# Nanobody Design Against a Nuclear Transport Factor 2 Family Protein

The target is a bacterial nuclear transport factor 2 family protein.

Target sequence: MNRDTWVRDLFRCVDAKDSDGWLEFLAPDACFRFGNGAVFEGKSAIREAVTGFFASISSLRHELAETWNHPGSVICRGEVTYTRLDGSTLTIPFVNVLKLDGSLIGDYLIYADTSELYSPSTG

Starting nanobody, numbered sequentially along the chain: QVQLQESGGGLVQAGGSLRLSCAVSGIIFSPYFAYWYRQAPGKQRELVAIIYPSGTTTYADSAKGRFTISRDNTKNTVYLQMDNLKPEDTAVYYCNAATLLGQYWGQGTQVTVSS

A model of the two together, with the target as the first chain:
């Protein structure tokens, strides 16, 4: 499988807020964790957590800078821009570590400092 | 400031019941998952029950049939009803509230079940 196309398709689903399409990349028993957040296990919990997050923002867009491919994992980094419900934006760097279980994602780990996302807007 | 405050713990005889509460302040609670964990002396913290934002519940095997998690979003509170308590349920019980991006923990409440 072409990993550049695969990663691009993954983020296309995320940036479209396409939870159903995005979940097809995940194993049935996948674990998901965003930074210091809780671990969500299984597609049902992950769907509710992600749907809640998508509802809390107007839009998001990822710009991929680098991707590292290994037999059991994909690591990618870049910047993500969130548009808050009030129209203001926040652009921050991110890293995803995607640990594979066969062809599907078994561990979905996101590292980004979102401490300013829900704070009073600074611009 | 976000706070999770557990209450309802204490000493109870085996076979008895307790109802734990976790009051959440400083945030709107309704979009959060809520969890009860417990930790006995010398043991790892273990999951007891989960309640989803939708109200869906899951339980650890040790809790099934005896414990009931519930939430009242108008009061920003999550509950754990514990029935038919056993000495092995003795632990500090913690509530945890989580969304995708973050989580908050309570300080814990002691439950002691005497034989």
């Amino acid at each position: 499988m072409n990993r550049d196309t695969w990663v691009r398709d993954l983020f296309r689903c995320v940036d479209a807020k396409d939870s159903d399409g995005w979940l097809e990349f995940l194993a049935p028993d996948a674990c998901f964790r965003f930074g210091n957040g809780a671990v969500f296990e299984g597609k049902s919990a992950i769907r509710e957590a992600v749907t809640g997050f998508f509802a809390s923002i107007s839009s998001l867009r990822h710009e991929l800078a680098e991707t590292w491919n290994h037999p059991g994992s994909v690591i990618c980094r870049g910047e993500v821009t969130y548009t808050r419900l009030d129209g203001s934006t926040l652009t921050i760097p991110f890293v995803n570590v995607l640990k594979l279980d066969g062809s599907l994602i078994g561990d979905y780990l996101i590292y980004a400092d979102t401490s300013e996302l829900y704070s009073p807007s600074t611009g | 400031q976000v706070q999770l405050q557990e209450s309802g713990g204490g000493l109870v005889q085996a076979g008895g019941s307790l109802r734990l509460s976790c009051a959440v302040s400083g945030i709107i609670f309704s979009p959060y998952f809520a969890y009860w964990y417990r930790q006995a002396p010398g043991k790892q913290r273990e999951l007891v029950a989960i309640i989803y934002p939708s109200g869906t519940t899951t339980y650890a095997d040790s809790a099934k049939g005896r414990f009931t998690i519930s939430r009242d979003n108008t009061k920003n509170t999550v509950y754990l009803q514990m029935d038919n308590l056993k000495p092995e349920d003795t632990a500090v019980y913690y509530c945890n509230a989580a969304t995708l991006l973050g989580q908050y923990w309570g300080q814990g409440t002691q439950v002691t079940v005497s034989s």

All structures and binding outcomes here come from prediction, not measurement.

1. With Y32->F installed, the nanobody is predicted to be a far superior binder. Neither side chain at this CDR1 position holds a steady contact with the target, but nearby F29 now packs against target Y118. Removing the hydroxyl may therefore act indirectly, by changing how the loop sits. This design becomes the baseline.

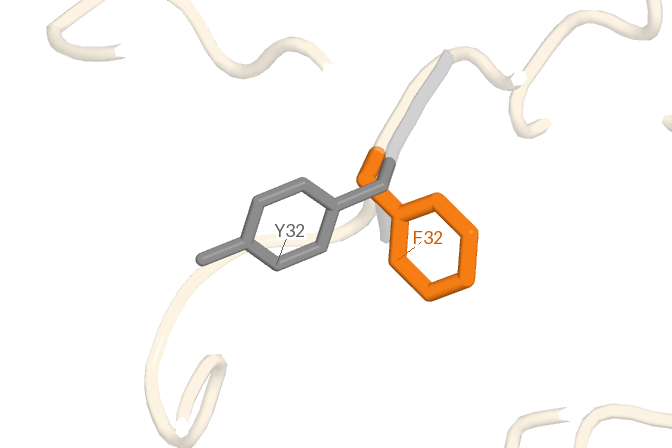
Y32->F, with the old side chain gray and the new one orange; target residues, blue in the close-ups, are too distant to appear here. Only one of the repeated predictions is pictured each time, with dashes for its possible hydrogen bonds; a bond that most other predictions lack is treated as absent in the text.

2. With L101->V + G102->R, predicted binding gets much worse. In the baseline, L101 of CDR3 lies against target F34, F53, T114 and Y118, while G102 only grazes target G37. The variant has no reliable pose. The shorter valine may fail to fill the aromatic pocket, though the two effects are not separated here. The baseline stands.

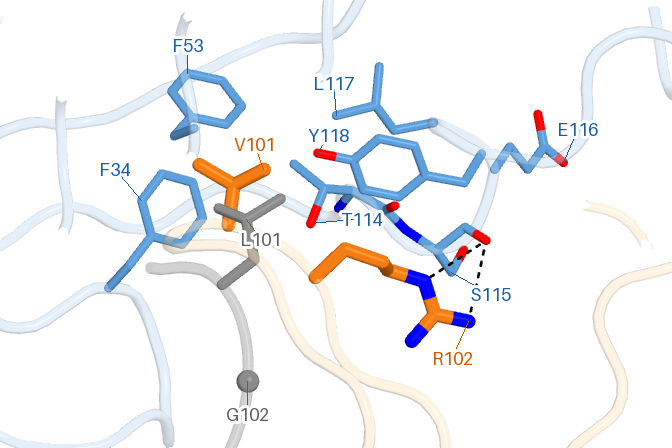
L101->V + G102->R near target F34, F53, T114 and Y118.

3. Next is Y52->W + S54->L, and the result is a much looser predicted binder than the baseline. Both positions lie in CDR2, where Y52 rests on A45 and E48 of a target helix and S54 hydrogen-bonds to E48. The model cannot place the variant with confidence. Leucine lacks serine's hydroxyl and tryptophan needs more room, so either could be responsible. Neither is kept.

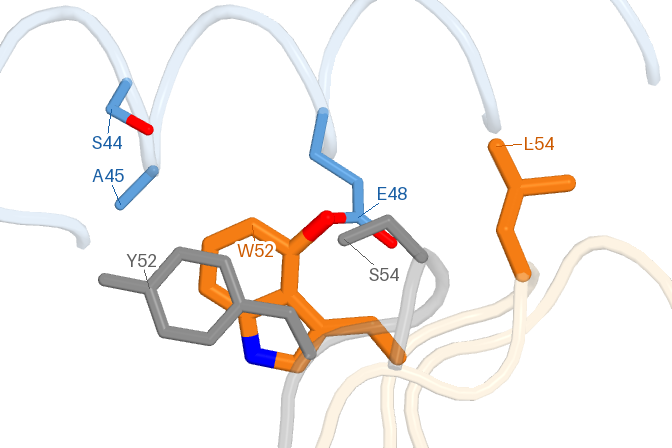
Y52->W + S54->L beside target S44, A45 and E48.

4. The model estimates that G102->R alone leaves binding about the same. Where glycine brushed target G37, arginine reaches target Y118. Binder Y52 picks up target S44 and binder L100 picks up target F34, but the nanobody loses the packing of F29 on Y118 and of Q103 on G37. The baseline is unchanged. Since arginine is tolerated, valine becomes the likelier cause of the loss in step 2.

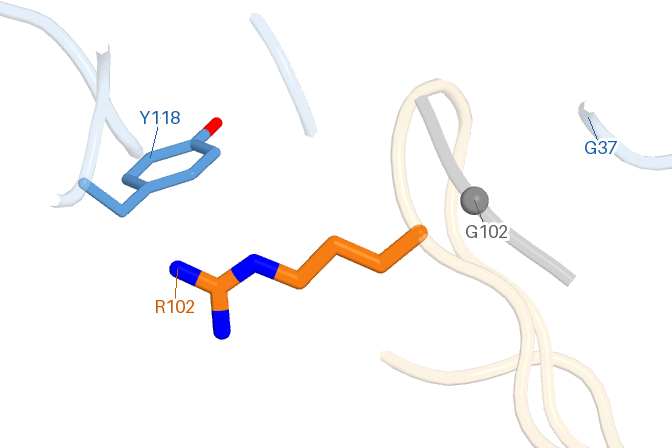
G102->R with target G37 and Y118.

5. The pair F33->Y + L100->F seems to hurt predicted binding severely. In the baseline, F33 of CDR1 covers target F40, A45, E48 and A49, and L100 of CDR3 nestles among target F32, A49, V50 and F53. No dependable pose emerges for the variant. Both substitutions add bulk to largely nonpolar sites that may already be full, and both are discarded.

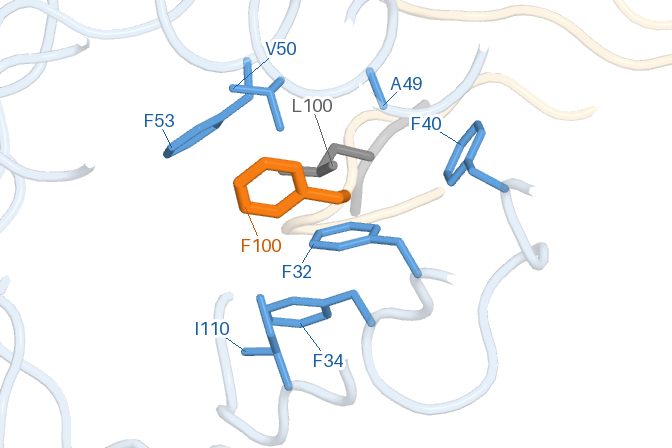
L100->F among target F32, F34, A49, V50 and F53.

6. With F33->L + P53->G in place, the nanobody is expected to be a far inferior binder. Leucine offers less surface than the ring that spans target F40, A45, E48 and A49. Glycine removes the CDR2 proline that leans on target E48, and may loosen the loop. The variant's placement is uncertain, and the loss cannot be assigned to either substitution. The baseline stays.

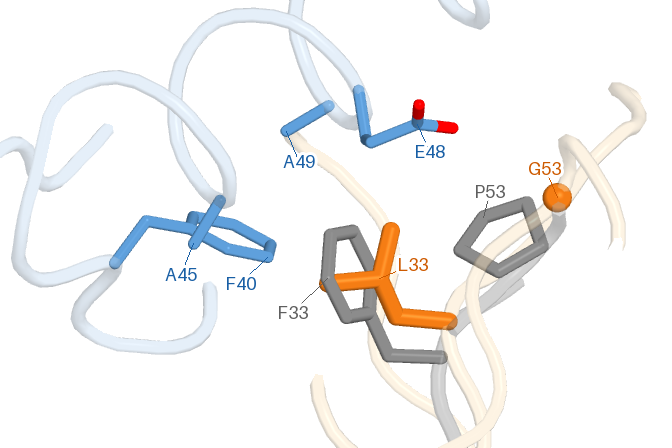
F33->L + P53->G near target F40, A45, E48 and A49.

7. When it comes to T99->R + L100->P, modelled binding falls sharply. Binder T99 only skims target F40, whereas its CDR3 neighbour L100 makes extensive hydrophobic contact. The variant finds no convincing pose. Proline would shorten that side chain and constrain the backbone, while arginine would bring a charge close to a phenylalanine-rich surface. The pair is dropped.

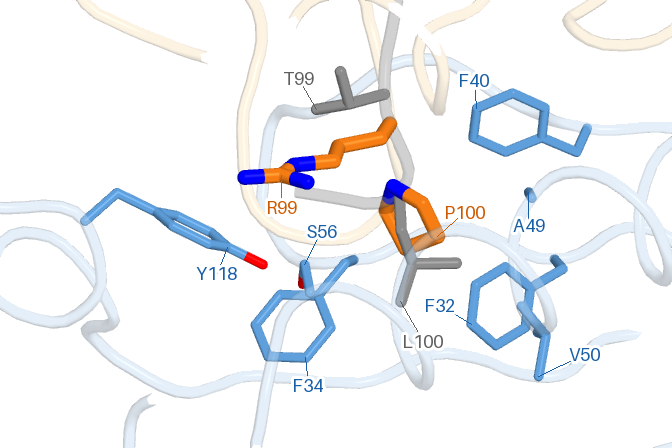
T99->R + L100->P near target F32, F34, F40, A49 and V50.

8. The next step evaluates F29->Y + P31->V, which gives a tighter predicted binder than the baseline. Both CDR1 residues keep their partners: position 29 lies against target S56 and Y118, and position 31 against target G52. Binder Q103 loses its packing on target G37. The contacts do not explain the gain or show which substitution supplies it. Both enter the baseline.

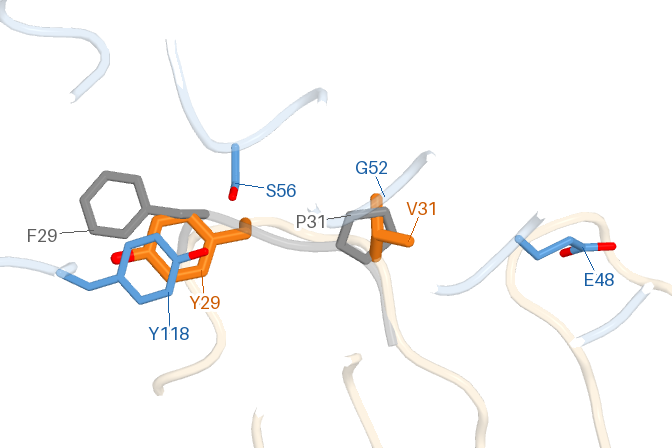
F29->Y + P31->V beside target G52, S56 and Y118.

9. The model estimates that S54->E + L101->R greatly diminishes binding. In CDR2, glutamate replaces a hydrogen-bond donor to target E48 with a like charge. In CDR3, arginine brings a charge to the site where leucine meets target F34, F53 and Y118. Either mismatch could explain why the variant cannot be placed reliably. The baseline holds.

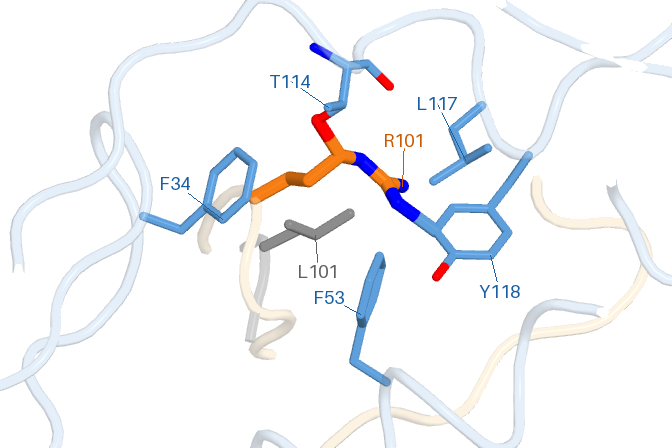
L101->R among target F34, F53, T114, L117 and Y118.

10. The combination Y52->F + G102->R seems to help predicted binding. Binder F52 keeps tyrosine's contacts with target A45 and E48, so the hydroxyl appears dispensable. R102 now hydrogen-bonds to the backbone and side chain of target T114. Binder S30 and Q103 gain hydrogen bonds to the backbones of target G52 and N36, respectively, and Q103 returns to target G37, while binder Y29 leaves target S56. Arginine alone was neutral on an earlier baseline, so the benefit may depend on its new context or on F52. Both are carried forward.

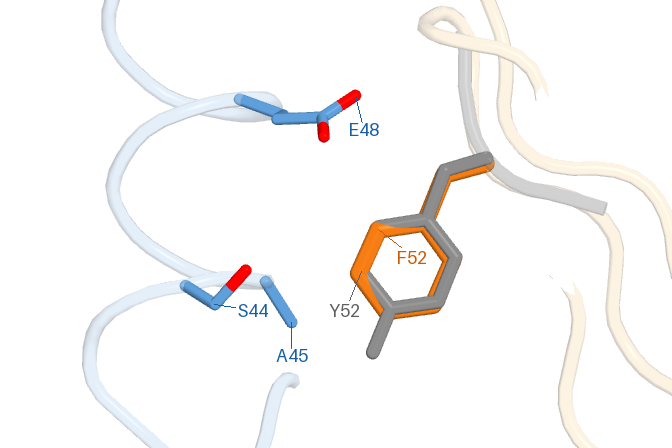
Y52->F beside target S44, A45 and E48.

11. With Y29->F + A98->S installed, the nanobody is predicted to bind far more weakly. Binder Y29 rests on target Y118, and A98 of CDR3 lies just within reach of target A38 and F40. The variant yields no trustworthy pose. Phenylalanine served at position 29 in earlier baselines, which casts suspicion on the polar serine without isolating it. Neither is retained.

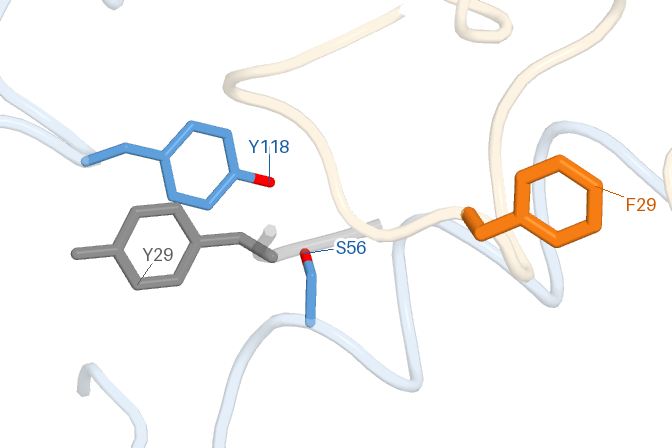
Y29->F, laid onto the earlier design's pose, with target S56 and Y118.

12. With S54->I + L100->I, computed binding gets much worse. Binder I54 keeps its backbone hydrogen bond to target E48, but its side chain can only pack there. I100 retains leucine's partners and adds target F34. Binder V31 touches target G52, while S30 loses its bond to that residue. Lost hydrogen bonds or an awkward fit of the branched isoleucine may outweigh the added packing. The baseline remains.

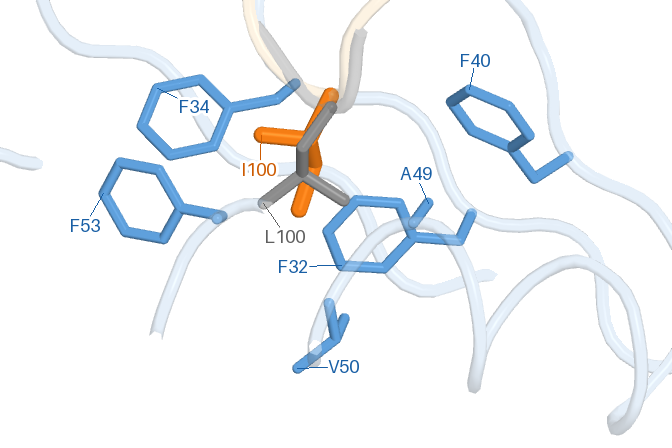
L100->I among target F32, F34, A49, V50 and F53.

13. Under evaluation next is F52->W + L100->I, and the result is a far looser predicted binder. The larger ring of binder W52 extends to target S44, but I100 no longer reaches target A49. Binder S30 and Q103 lose their hydrogen bonds to the target backbone, suggesting a shifted fit. Each substitution has now appeared in two unfavorable pairs, though never alone. Both are set aside.

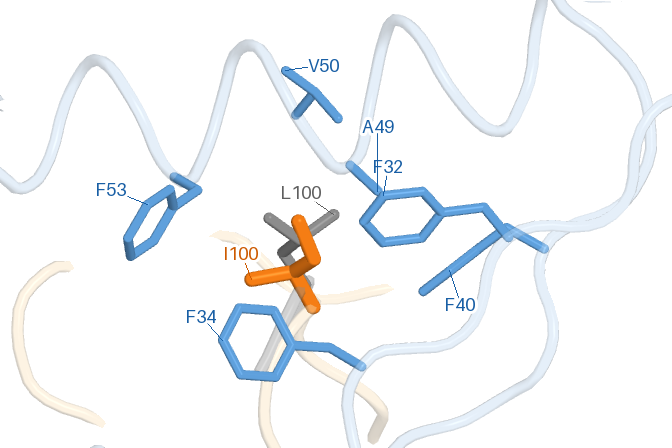
L100->I with target F32, F34, F40, A49, V50 and F53.

14. The model estimates that S54->R diminishes binding. Arginine might seem a natural partner for target E48, yet it only packs against it and forms no salt bridge. The backbone hydrogen bond survives, but serine's side-chain bond is gone, as is the bond from binder S30 to target G52. A short, well-placed hydroxyl apparently suits this site better than an opposite charge. Serine stays.

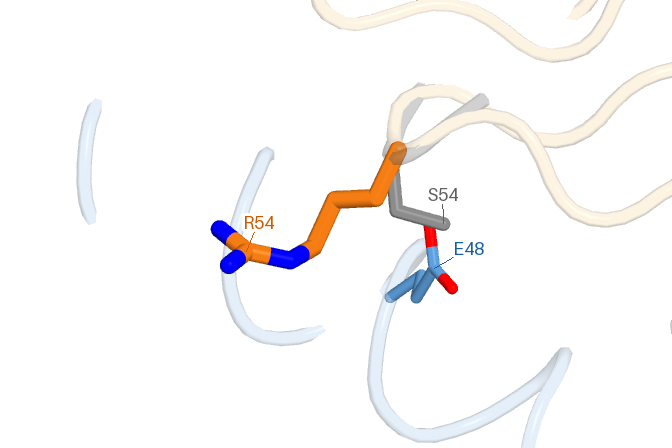
S54->R beside target E48.

15. The pair T56->Y + L101->K appears to hurt predicted binding badly. Binder T56 in CDR2 has only a glancing contact with target E48, whereas L101 occupies the aromatic pocket. No pose is predicted with confidence. Lysine's charge is the more plausible cause, as arginine's may have been in step 9, but the tyrosine cannot be cleared. The baseline is kept.

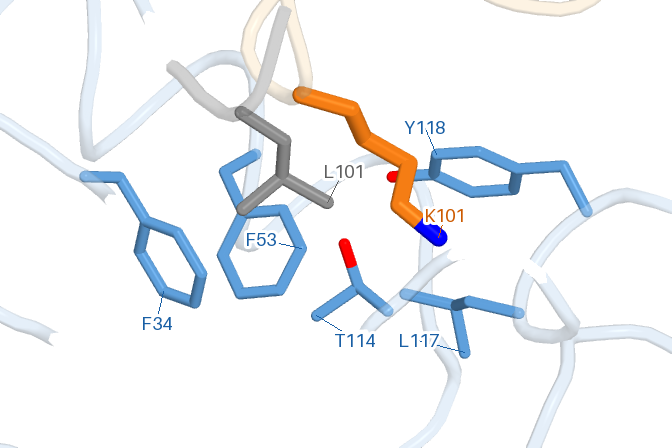
L101->K, laid onto the earlier design's pose, near target F34, F53, T114 and Y118.

16. With L101->E alone, the nanobody is expected to be a far inferior binder. Glutamate still meets target F34 and F53 but loses T114 and Y118. Binder Y29 moves from target Y118 to L85, binder V31 touches target G52, and hydrogen bonds from binder S30 and R102 disappear. Placing a carboxylate against aromatic rings is probably costly and seems to unsettle the neighbouring contacts. Leucine is retained.

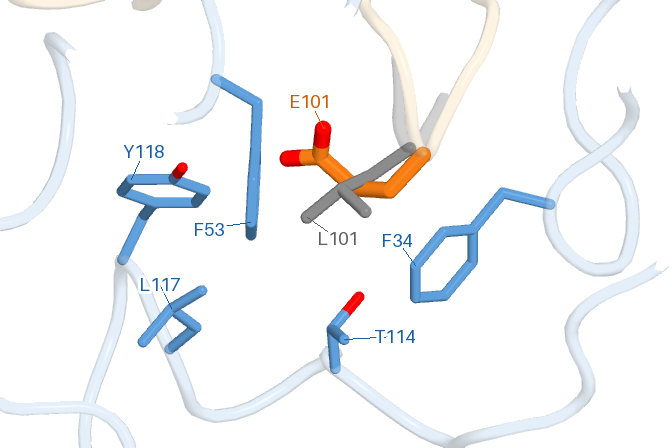
L101->E among target F34, F53, T114, L117 and Y118.

17. When it comes to F33->N, predicted binding drops steeply. Asparagine keeps only target F40, giving up A45, E48 and A49 on the helix. Binder A98 settles against F40, but binder S30, S54 and R102 all lose hydrogen bonds. This isolated substitution suggests that the broad nonpolar ring both covers the helix and positions the surrounding loops. Phenylalanine stays.

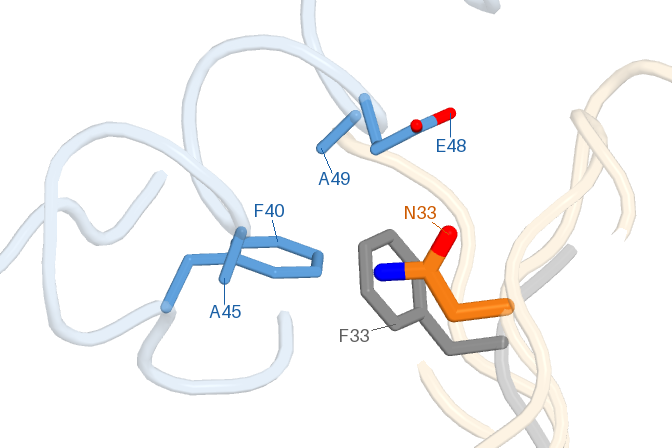
F33->N with target F40, A45, E48 and A49.

18. The substitution L101->H gives a looser predicted binder than the baseline. Histidine keeps target F34, F53 and T114 but misses Y118. Binder V31 touches target G52, while binder S30 and R102 lose their hydrogen bonds to G52 and T114. The penalty is smaller than for glutamate, perhaps because a largely uncharged ring suits the pocket better, though still less well than leucine. The baseline is unchanged.

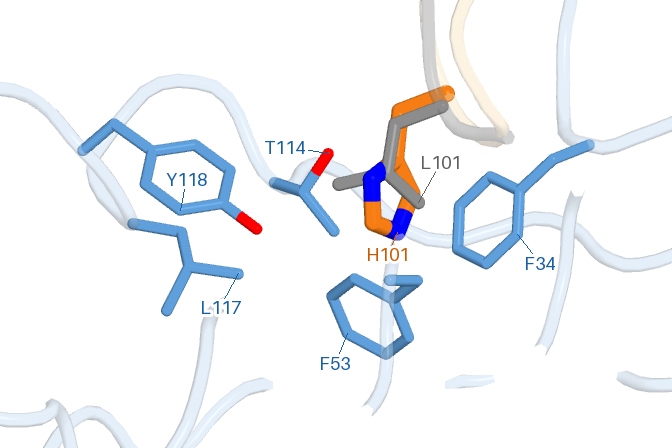
L101->H among target F34, F53, T114, L117 and Y118.

The best design is the baseline from step 10, carrying F29->Y + P31->V + Y32->F + Y52->F + G102->R. Its interface is modelled with confidence, and it is predicted to bind far better than the starting nanobody.

Final sequence: QVQLQESGGGLVQAGGSLRLSCAVSGIIYSVFFAYWYRQAPGKQRELVAIIFPSGTTTYADSAKGRFTISRDNTKNTVYLQMDNLKPEDTAVYYCNAATLLRQYWGQGTQVTVSS

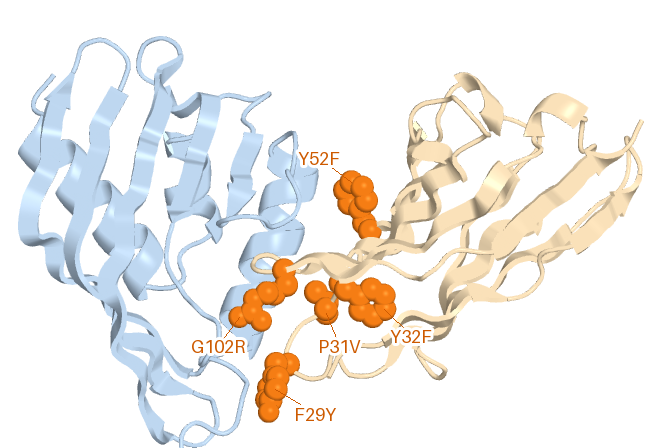
The final complex, with the target pale blue, the nanobody pale orange and the side chains that differ from the start as orange spheres.

Against this target, the predictions favor a closely fitted hydrophobic core. The nanobody needs leucine at 101 for the pocket of target F34, F53 and Y118, and phenylalanine at 33 to span target F40 and the helix at A45 to A49. Leucine at 100 appears best suited to target F32, A49, V50 and F53, although its replacements were tested only in pairs.

Around that core, they favor serine at binder position 54 for hydrogen bonding to target E48, with phenylalanine at 52 and proline at 53 packed alongside. Binder S30, R102 and Q103 add hydrogen bonds to the target backbone at G52, T114 and N36. In CDR1, the preferred arrangement has Y29 against target Y118, together with V31 and an F32 that seems to act indirectly.

The predictions argue against charged or polar residues at binder position 101, a small polar residue at 33 and bulky replacements for serine at 54. Tryptophan at 52 and any change at 100 also warrant caution. The predicted gains come from changes around the edge of the interface that leave its core intact.